# Editing a nanobody against a lysozyme inhibitor domain

A glutamate lay on one strand of the target, with an arginine nearby and a patch of leucine and methionine alongside. This mixed surface belonged to a C-type lysozyme inhibitor domain-containing protein from *Nitratireductor arenosus*.

Target sequence: MADGSGADAGRASAPRGKATYRCDDGARMAVENRGASVIVTVDDSAPIILPASPADSRIRYGAPPYALLLDRNEALLMKSGAAPNTCRR

Starting nanobody (VHH): QVQLQESGGGLVQAGGSLRLSCAASGNIRSIRGAGWYRQAPGKEREFVAGIIFADLTYYADSVKGRFTISRDNAKNTVYLQMNSLKPEDTAVYYCAVTSRLRVYRVEDMDYWGQGTQVTVSS

The predicted pose of the binder on its target:
Amino acid sequence: MADGSGADAGRASAPRGKATYRCDDGARMAVENRGASVIVTVDDSAPIILPASPADSRIRYGAPPYALLLDRNEALLMKSGAAPNTCRR
Amino acid sequence: QVQLQESGGGLVQAGGSLRLSCAASGNIRSIRGAGWYRQAPGKEREFVAGIIFADLTYYADSVKGRFTISRDNAKNTVYLQMNSLKPEDTAVYYCAVTSRLRVYRVEDMDYWGQGTQVTVSS
Repeated sequence: MADGSGADAGRASAPRGKATYRCDDGARMAVENRGASVIVTVDDSAPIILPASPADSRIRYGAPPYALLLDRNEALLMKSGAAPNTCRR
Repeated sequence: QVQLQESGGGLVQAGGSLRLSCAASGNIRSIRGAGWYRQAPGKEREFVAGIIFADLTYYADSVKGRFTISRDNAKNTVYLQMNSLKPEDTAVYYCAVTSRLRVYRVEDMDYWGQGTQVTVSS
């Protein structure tokens, strides 16, 4: 079973730049991937800036209460106290 | 191809515990998640528990607080610790893995084990 947390070799990461995802809860999520951070906008919400965590990750981004995992054409958006939300592009 | 080898099923009295194991081998580079499903006679296969990567866990409401899914990344093995077992937990339990970031839908699972019987007597 693959583990992206400690073995981020870049193989499964989403490409740099902007992408739009449709989420399971019906939301639209825009992600701008800058490498060291991502900018996440859900629907009409204010943008959220999430740094890579750990800093050299190309898969995992987060700053409490948010976390985002990017994997190929999927993303998993997490917020403390809420169910994770799977999104696709 | 991915191969899944399940173990740990059996007969146990109500209130007892069992630990299921699922060892994965083969080309697992694209696998992102694993889960346990179960099927009782005459019923549809239903989600029990799942894990994405090493740490993101999901449980059916009927097993929350009683079952724990975990993973040993070095051994490519997923475990289901089943405590406080009830006769209603009697079923064939199936291990499954997926390349998706979603483990709780049957149609998303890419590979399945052969199943192991868990029987809980009153």

All structures, and every verdict on whether binding rose, fell or held, came from computation rather than measurement. Numbering is sequential along each chain, not by an antibody scheme. Every edit was made to the nanobody and compared with the baseline, the best design up to that point.

## Design 1

Against the baseline, p.Arg32Pro lost heavily on predicted affinity. Arg32, in CDR1, had formed a salt bridge with target Asp71, despite lying near target Arg72. Proline removes the charge and constrains the backbone, and either could explain why the variant could not be placed reliably.

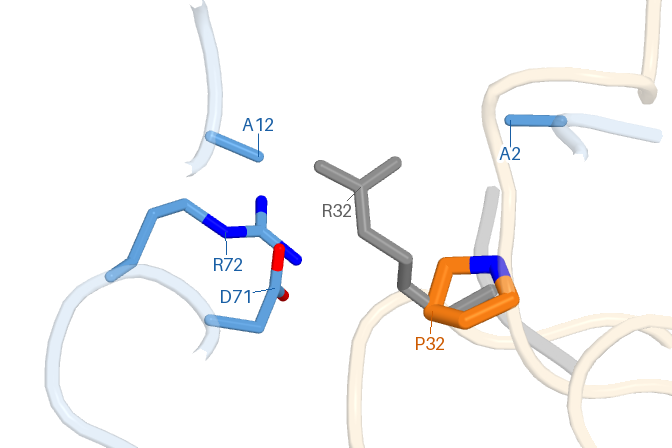
The p.Arg32Pro variant laid onto the baseline pose near target Asp71 and Arg72, with the old side chain gray, the new one orange and target residues blue. Only one of the repeated predictions is pictured each time, with dashes for its possible hydrogen bonds; a bond that most other predictions lack is treated as absent in the text.

## Design 2

Following p.Arg102Tyr, the modelled complex was far less stable. This CDR3 arginine had paired with Asp24 in a target loop. A neutral ring cannot replace that salt bridge, and no dependable pose emerged.

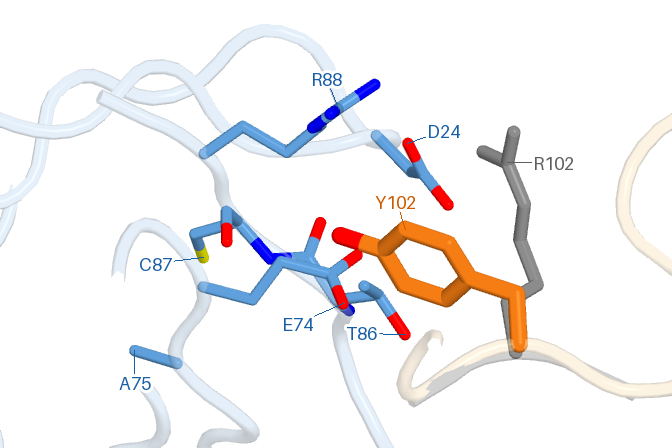
The p.Arg102Tyr variant laid onto the baseline pose near target Asp24 and Thr86.

## Design 3

In brief, the prediction for p.Arg29Ser + p.Arg32Ala + p.Tyr58Phe + p.Leu101Phe was much worse. Arg29 had no steady contact, but Arg32 had bridged to target Asp71, Tyr58 in CDR2 had rested on target Pro84, and Leu101 in CDR3 had lain against target Asp71, Glu74 and Ala75. The new pose was uncertain, and no single edit could be blamed.

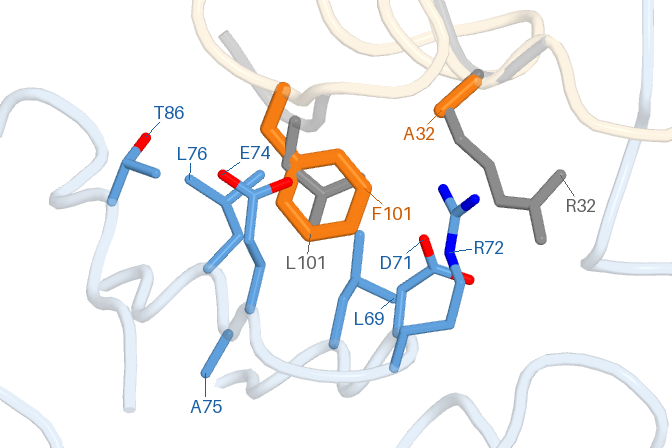
The p.Arg32Ala and p.Leu101Phe edits laid onto the baseline pose near target Asp71, Glu74 and Ala75.

## Design 4

The p.Arg100Trp variant fell far behind the baseline on predicted affinity. Arg100, in CDR3, had lain against target Glu74 and Arg88, forming a salt bridge with the former. That attraction apparently mattered more than any repulsion from Arg88, since bulky, neutral tryptophan left the pose unresolved.

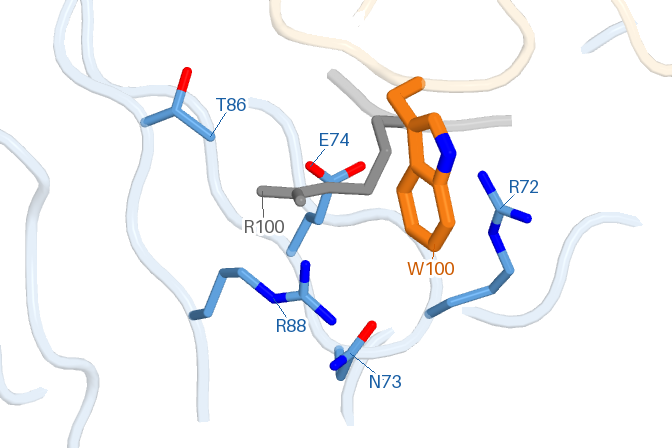
The p.Arg100Trp edit near target Glu74 and Arg88.

## Design 5

Following p.Asp55Gly, the computed complex was about equally stable. Asp55, in CDR2, had only grazed target Arg60, and glycine made no steady contact. The pose shifted: nanobody Phe53 reached target Ile59, Ala54 met Leu69 and Tyr104 hydrogen-bonded to Asp24, while Leu101 lost its backbone hydrogen bond to Thr86. Gains and losses may have cancelled, and the edit was not kept.

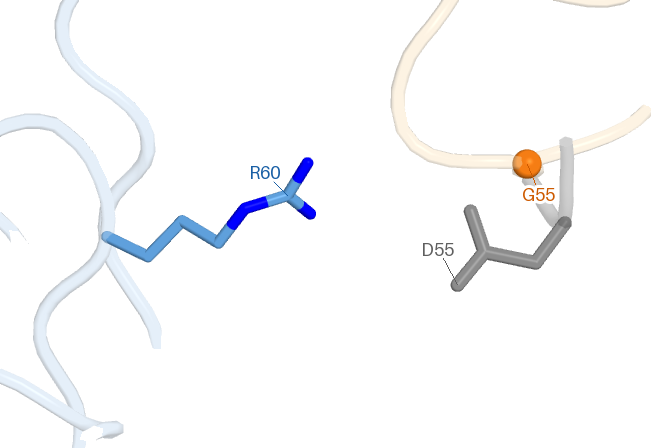
The p.Asp55Gly edit near target Arg60.

## Design 6

In a word, the prediction for p.Leu101Trp was worse. Leu101 had fitted against the target strand while its backbone hydrogen-bonded to target Glu74 and Thr86. The larger indole may have disturbed this close approach, although the pose was too uncertain to confirm it.

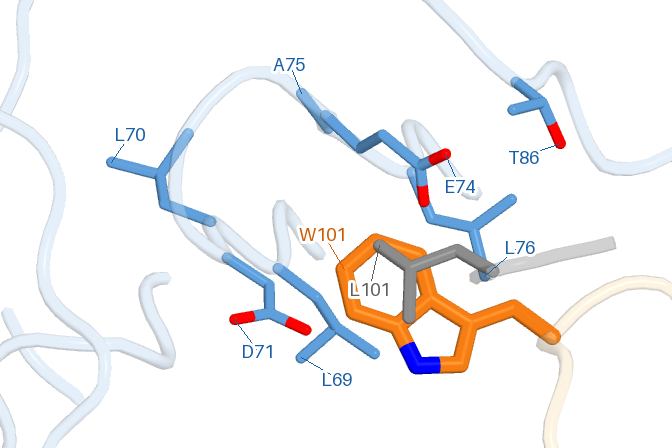
The p.Leu101Trp edit near target Asp71, Glu74 and Thr86.

## Design 7

Against the baseline, p.Tyr58Gly + p.Val97Ile + p.Arg100Gln + p.Leu101Phe lost substantially on predicted affinity. Val97, in CDR3, had no steady contact. The other edits removed the ring on target Pro84, neutralized the partner of target Glu74 and enlarged the adjacent leucine. No trustworthy pose remained to separate their effects.

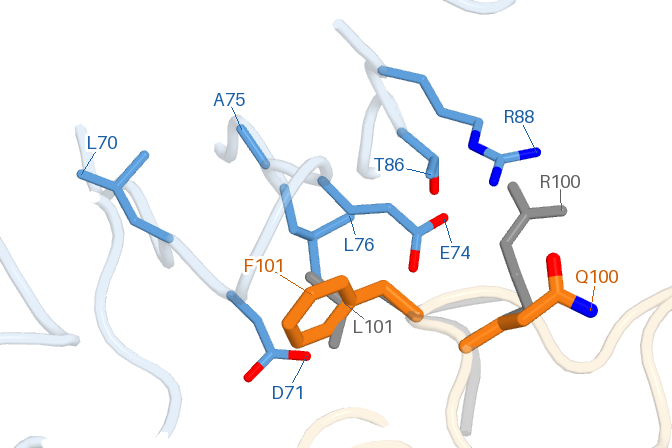
The p.Arg100Gln and p.Leu101Phe edits laid onto the baseline pose near target Glu74 and Arg88.

## Design 8

Following p.Arg102Asp, the predicted complex was much less stable, and its arrangement unclear. The edit put a negative charge where arginine had paired with target Asp24. As with tyrosine, loss of the positive charge was the likely cause.

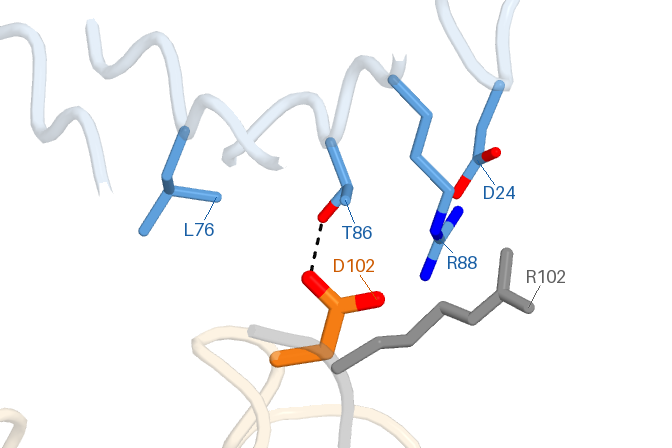
The p.Arg102Asp edit near target Asp24.

## Design 9

The computed verdict on p.Leu101Asn was far worse. Asparagine is close to leucine in size but polar, and it yielded no reliable pose. Together with tryptophan, it suggested that the spot beside target Ala75 suited a hydrophobic side chain of moderate bulk.

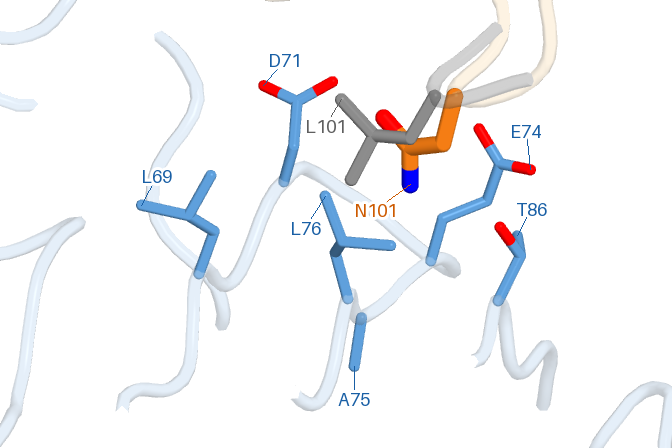
The p.Leu101Asn variant laid onto the baseline pose near target Glu74 and Ala75.

## Design 10

The p.Arg100Tyr variant lost to the baseline on predicted affinity, though less severely than tryptophan had. Its placement was again doubtful. Neither ring could form the salt bridge to target Glu74, a plausible shared cause.

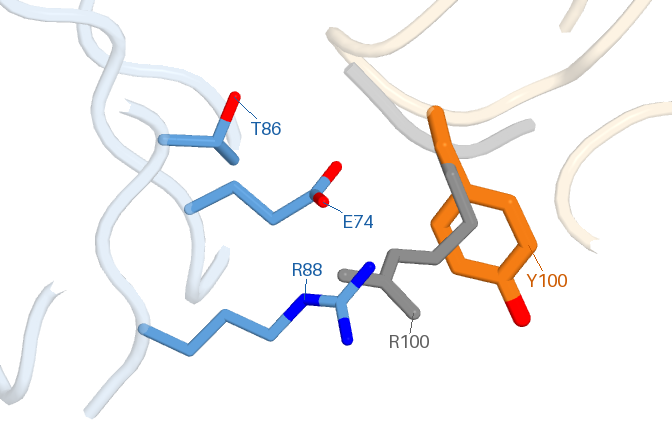
The p.Arg100Tyr edit near target Glu74 and Arg88.

## Design 11

Following p.Tyr58Val, the modelled complex was more stable, and this design became the baseline. Valine merely brushed target Pro84, where tyrosine had rested, while nanobody Tyr104 gained a hydrogen bond to target Asp24. That bond had also appeared in design 5 without net benefit, so the contacts did not fully explain the gain.

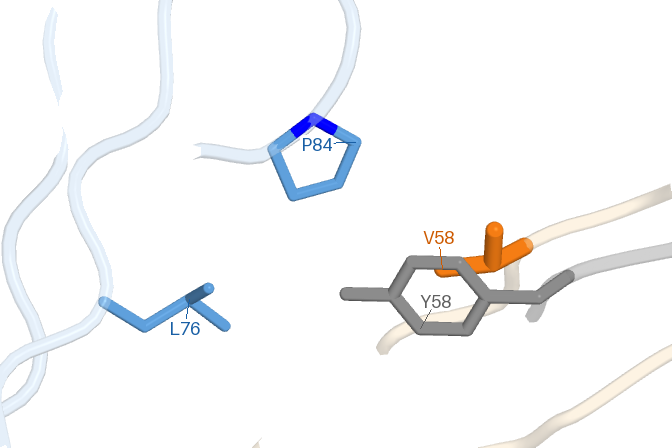
The p.Tyr58Val edit near target Leu76 and Pro84.

## Design 12

In short, p.Ile52Thr + p.Leu56Tyr + p.Leu101Phe + p.Tyr104Arg was predicted to be much worse. In CDR2, Ile52 had skimmed target Leu76, and Leu56 had sat on target Leu69 and Met78. Added polarity and bulk may have spoiled this hydrophobic fit, but Leu101 and the Tyr104 hydrogen bond were altered too, and the pose was indeterminate.

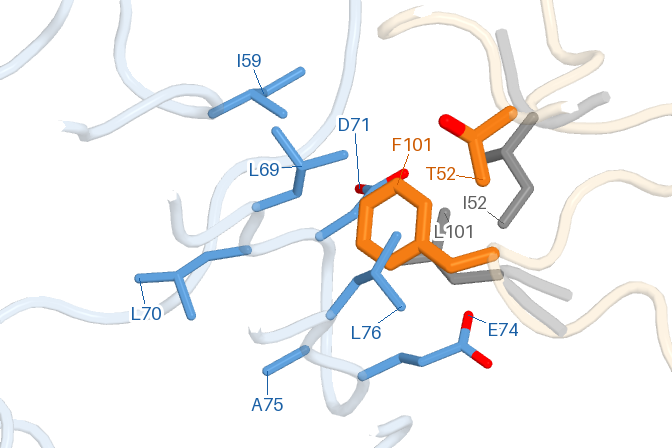
The p.Ile52Thr and p.Leu101Phe edits near target Leu69, Glu74 and Leu76.

## Design 13

Against the baseline, p.Phe53Arg + p.Leu56Phe + p.Leu101Val + p.Tyr104Phe lost badly on predicted affinity, with no credible pose. Phe53, in CDR2, had covered target Ile59 and Leu69, an unpromising place for a charge. The other edits reshaped both leucines and removed the hydroxyl available to target Asp24, leaving the cause open.

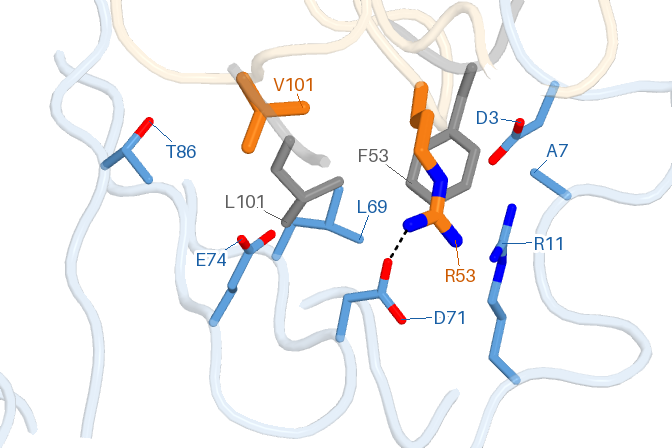
The p.Phe53Arg and p.Leu101Val edits near target Arg11, Leu69 and Glu74.

## Design 14

Following p.Arg32Ala + p.Val58Tyr + p.Thr98Ser + p.Leu101Tyr, the computed complex was far less stable and poorly defined. Thr98, in CDR3, had no steady contact. The remaining edits removed the salt bridge to target Asp71, undid the gain at position 58 and put another ring at 101; any could have contributed.

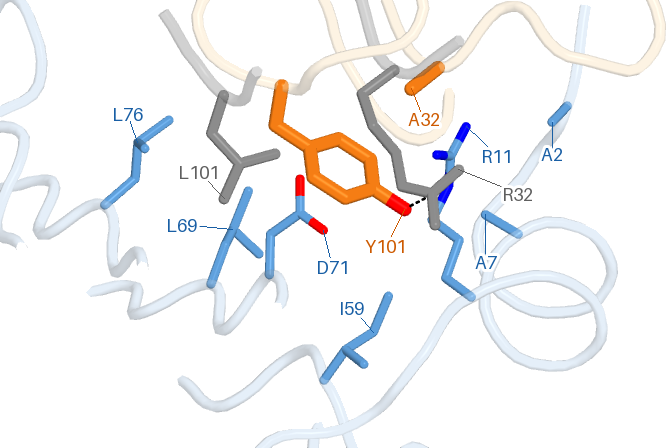
The p.Arg32Ala and p.Leu101Tyr edits near target Leu69 and Asp71.

## Design 15

Put simply, the prediction for p.Leu56Ile was far better, and the edit was carried forward. Isoleucine kept the contacts with target Leu69 and Met78 and added Leu76. Nanobody Ile52 also settled onto target Leu76, and Val58 onto Pro84, although Arg105 lost a salt bridge to Asp24. Branching nearer the backbone apparently seated CDR2 more snugly on the hydrophobic patch.

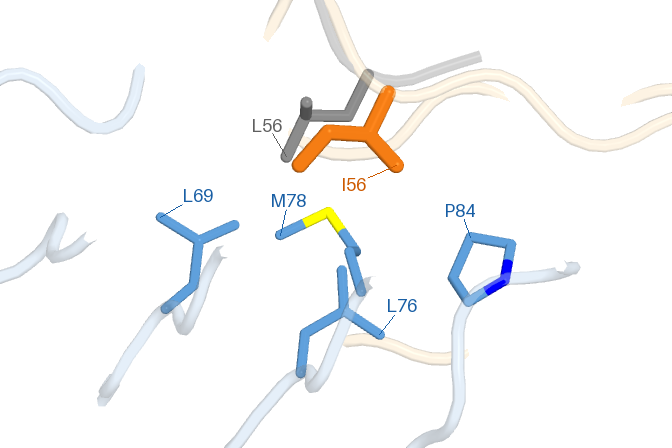
The p.Leu56Ile edit near target Leu69, Leu76 and Met78.

## Design 16

Against the baseline, p.Gly33Ser + p.Ala54Glu + p.Arg102Lys + p.Tyr104Arg won on predicted affinity, and all were retained. In CDR2, where Ala54 had no steady partner, Glu54 formed salt bridges with target Arg11 and Arg60. Lys102 preserved the pairing with target Asp24. Position 33 still made no steady contact, and Arg104 gave up the hydrogen bond to Asp24.

Elsewhere, nanobody Phe53 gained contact with target Ile59 and Arg60, and Leu101 with Leu69, while CDR1 lost contacts with the target's N-terminus. The new salt bridges were a plausible source of the gain, but no design isolated them.

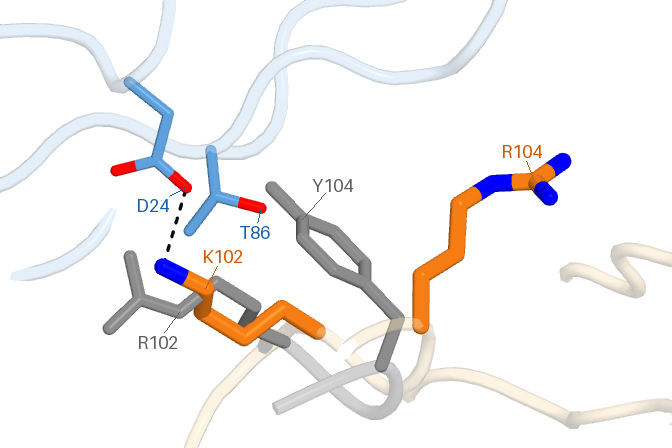
The p.Arg102Lys and p.Tyr104Arg edits near target Asp24 and Thr86.

## Design 17

Following p.Ser30Arg + p.Arg32Lys + p.Arg100Met + p.Leu101Phe, the predicted complex was much less stable. Lys32 bridged to target Asp71 and Glu74, and Phe101 extended its contacts to target Ala75 and Leu76. However, Met100 lost the salt bridge to Glu74, Arg30 brought a like charge near target Arg72, and Val58 left Pro84. These costs may have outweighed the added contacts.

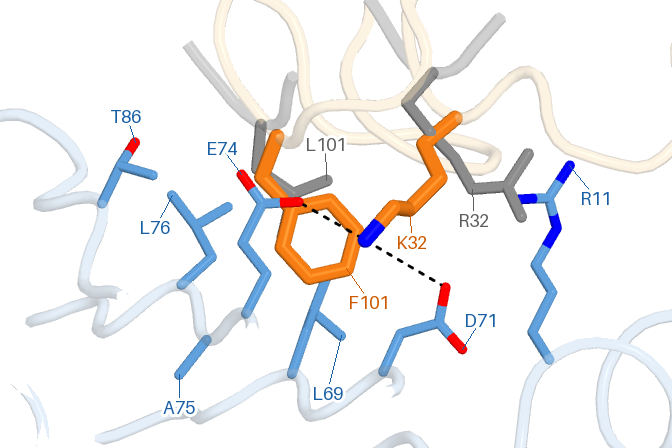
The p.Arg32Lys and p.Leu101Phe edits near target Asp71, Glu74 and Leu76.

## Design 18

In sum, p.Arg32Trp + p.Glu54Trp + p.Arg100Asn + p.Leu101Thr was computed to be far worse. The nanobody adopted a different pose, with Trp32 on target Ala67, Met78 and Lys79, Trp54 on Arg60 and Met78, and both Asn100 and Thr101 hydrogen-bonded to Ser80. These contacts seemingly could not replace the salt bridges lost at positions 32, 54 and 100.

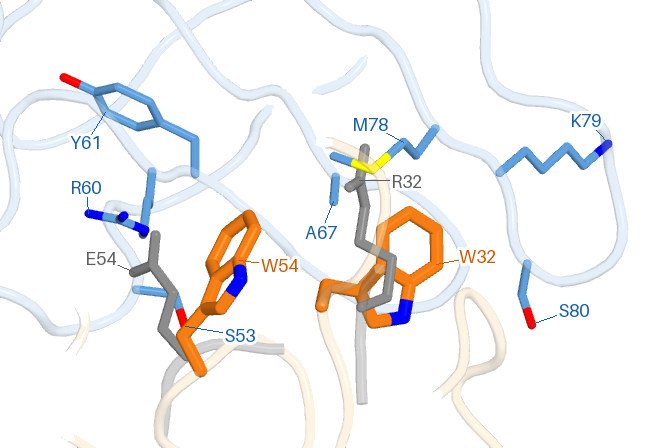
The p.Arg32Trp and p.Glu54Trp edits near target Arg60, Met78 and Lys79, with the old binder laid onto the new pose.

## Design 19

The p.Ser30Leu + p.Phe53Trp + p.Ile56Asp + p.Leu101Gln variant trailed the baseline widely on predicted affinity and could not be positioned with confidence. Ser30 had been marginal, but Phe53, Ile56 and Leu101 had all met hydrophobic target residues. A charge against target Leu76 and Met78 was probably costly, though it was not tested alone.

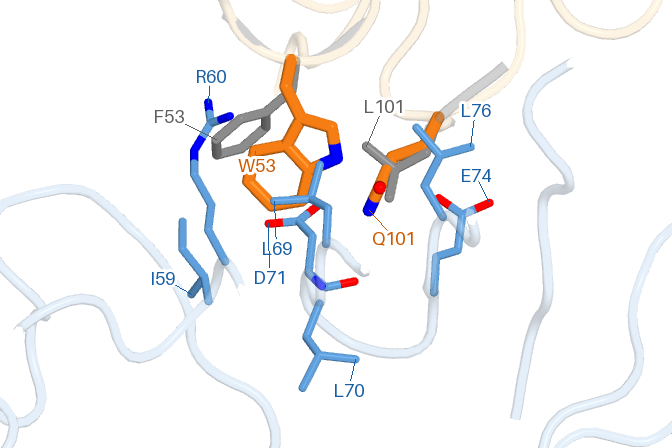
The p.Phe53Trp and p.Leu101Gln edits laid onto the baseline pose near target Ile59, Leu69 and Glu74.

## What the predictions favored

Design 16 was the best overall, with a confidently modelled interface and predicted binding far better than at the start. It carried p.Gly33Ser + p.Ala54Glu + p.Ile56 and Val58 from the earlier baselines, together with p.Arg102Lys + p.Tyr104Arg.

Final sequence: QVQLQESGGGLVQAGGSLRLSCAASGNIRSIRSAGWYRQAPGKEREFVAGIIFEDITVYADSVKGRFTISRDNAKNTVYLQMNSLKPEDTAVYYCAVTSRLKVRRVEDMDYWGQGTQVTVSS

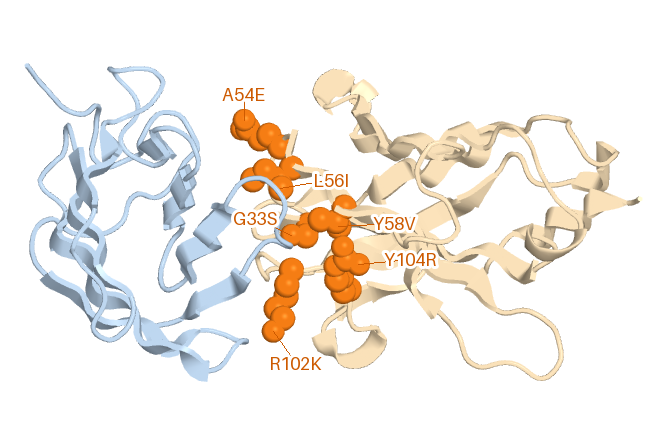
The final complex, with the target pale blue, the nanobody pale orange and side chains that differ from the start as orange spheres.

The predictions favored positive side chains at nanobody positions 32, 100 and 102, facing target Asp71, Glu74 and Asp24: arginine at the first two, and arginine or lysine at the last. Leucine suited position 101, where the backbone hydrogen-bonded to target Glu74 and Thr86.

In CDR2, they favored compact, branched hydrophobic residues, with Ile56 on target Leu76 and Met78 and Val58 on Pro84. Ile52 and Phe53 completed this surface but were never edited alone. Glu54 and Asp55 complemented the target's basic edge at Arg11 and Arg60, although Glu54 was introduced only in combination and Asp55 had been dispensable earlier.

The predictions argued against removing the positive charges, putting aromatic rings at 100 or 102, and making position 101 much bulkier or polar.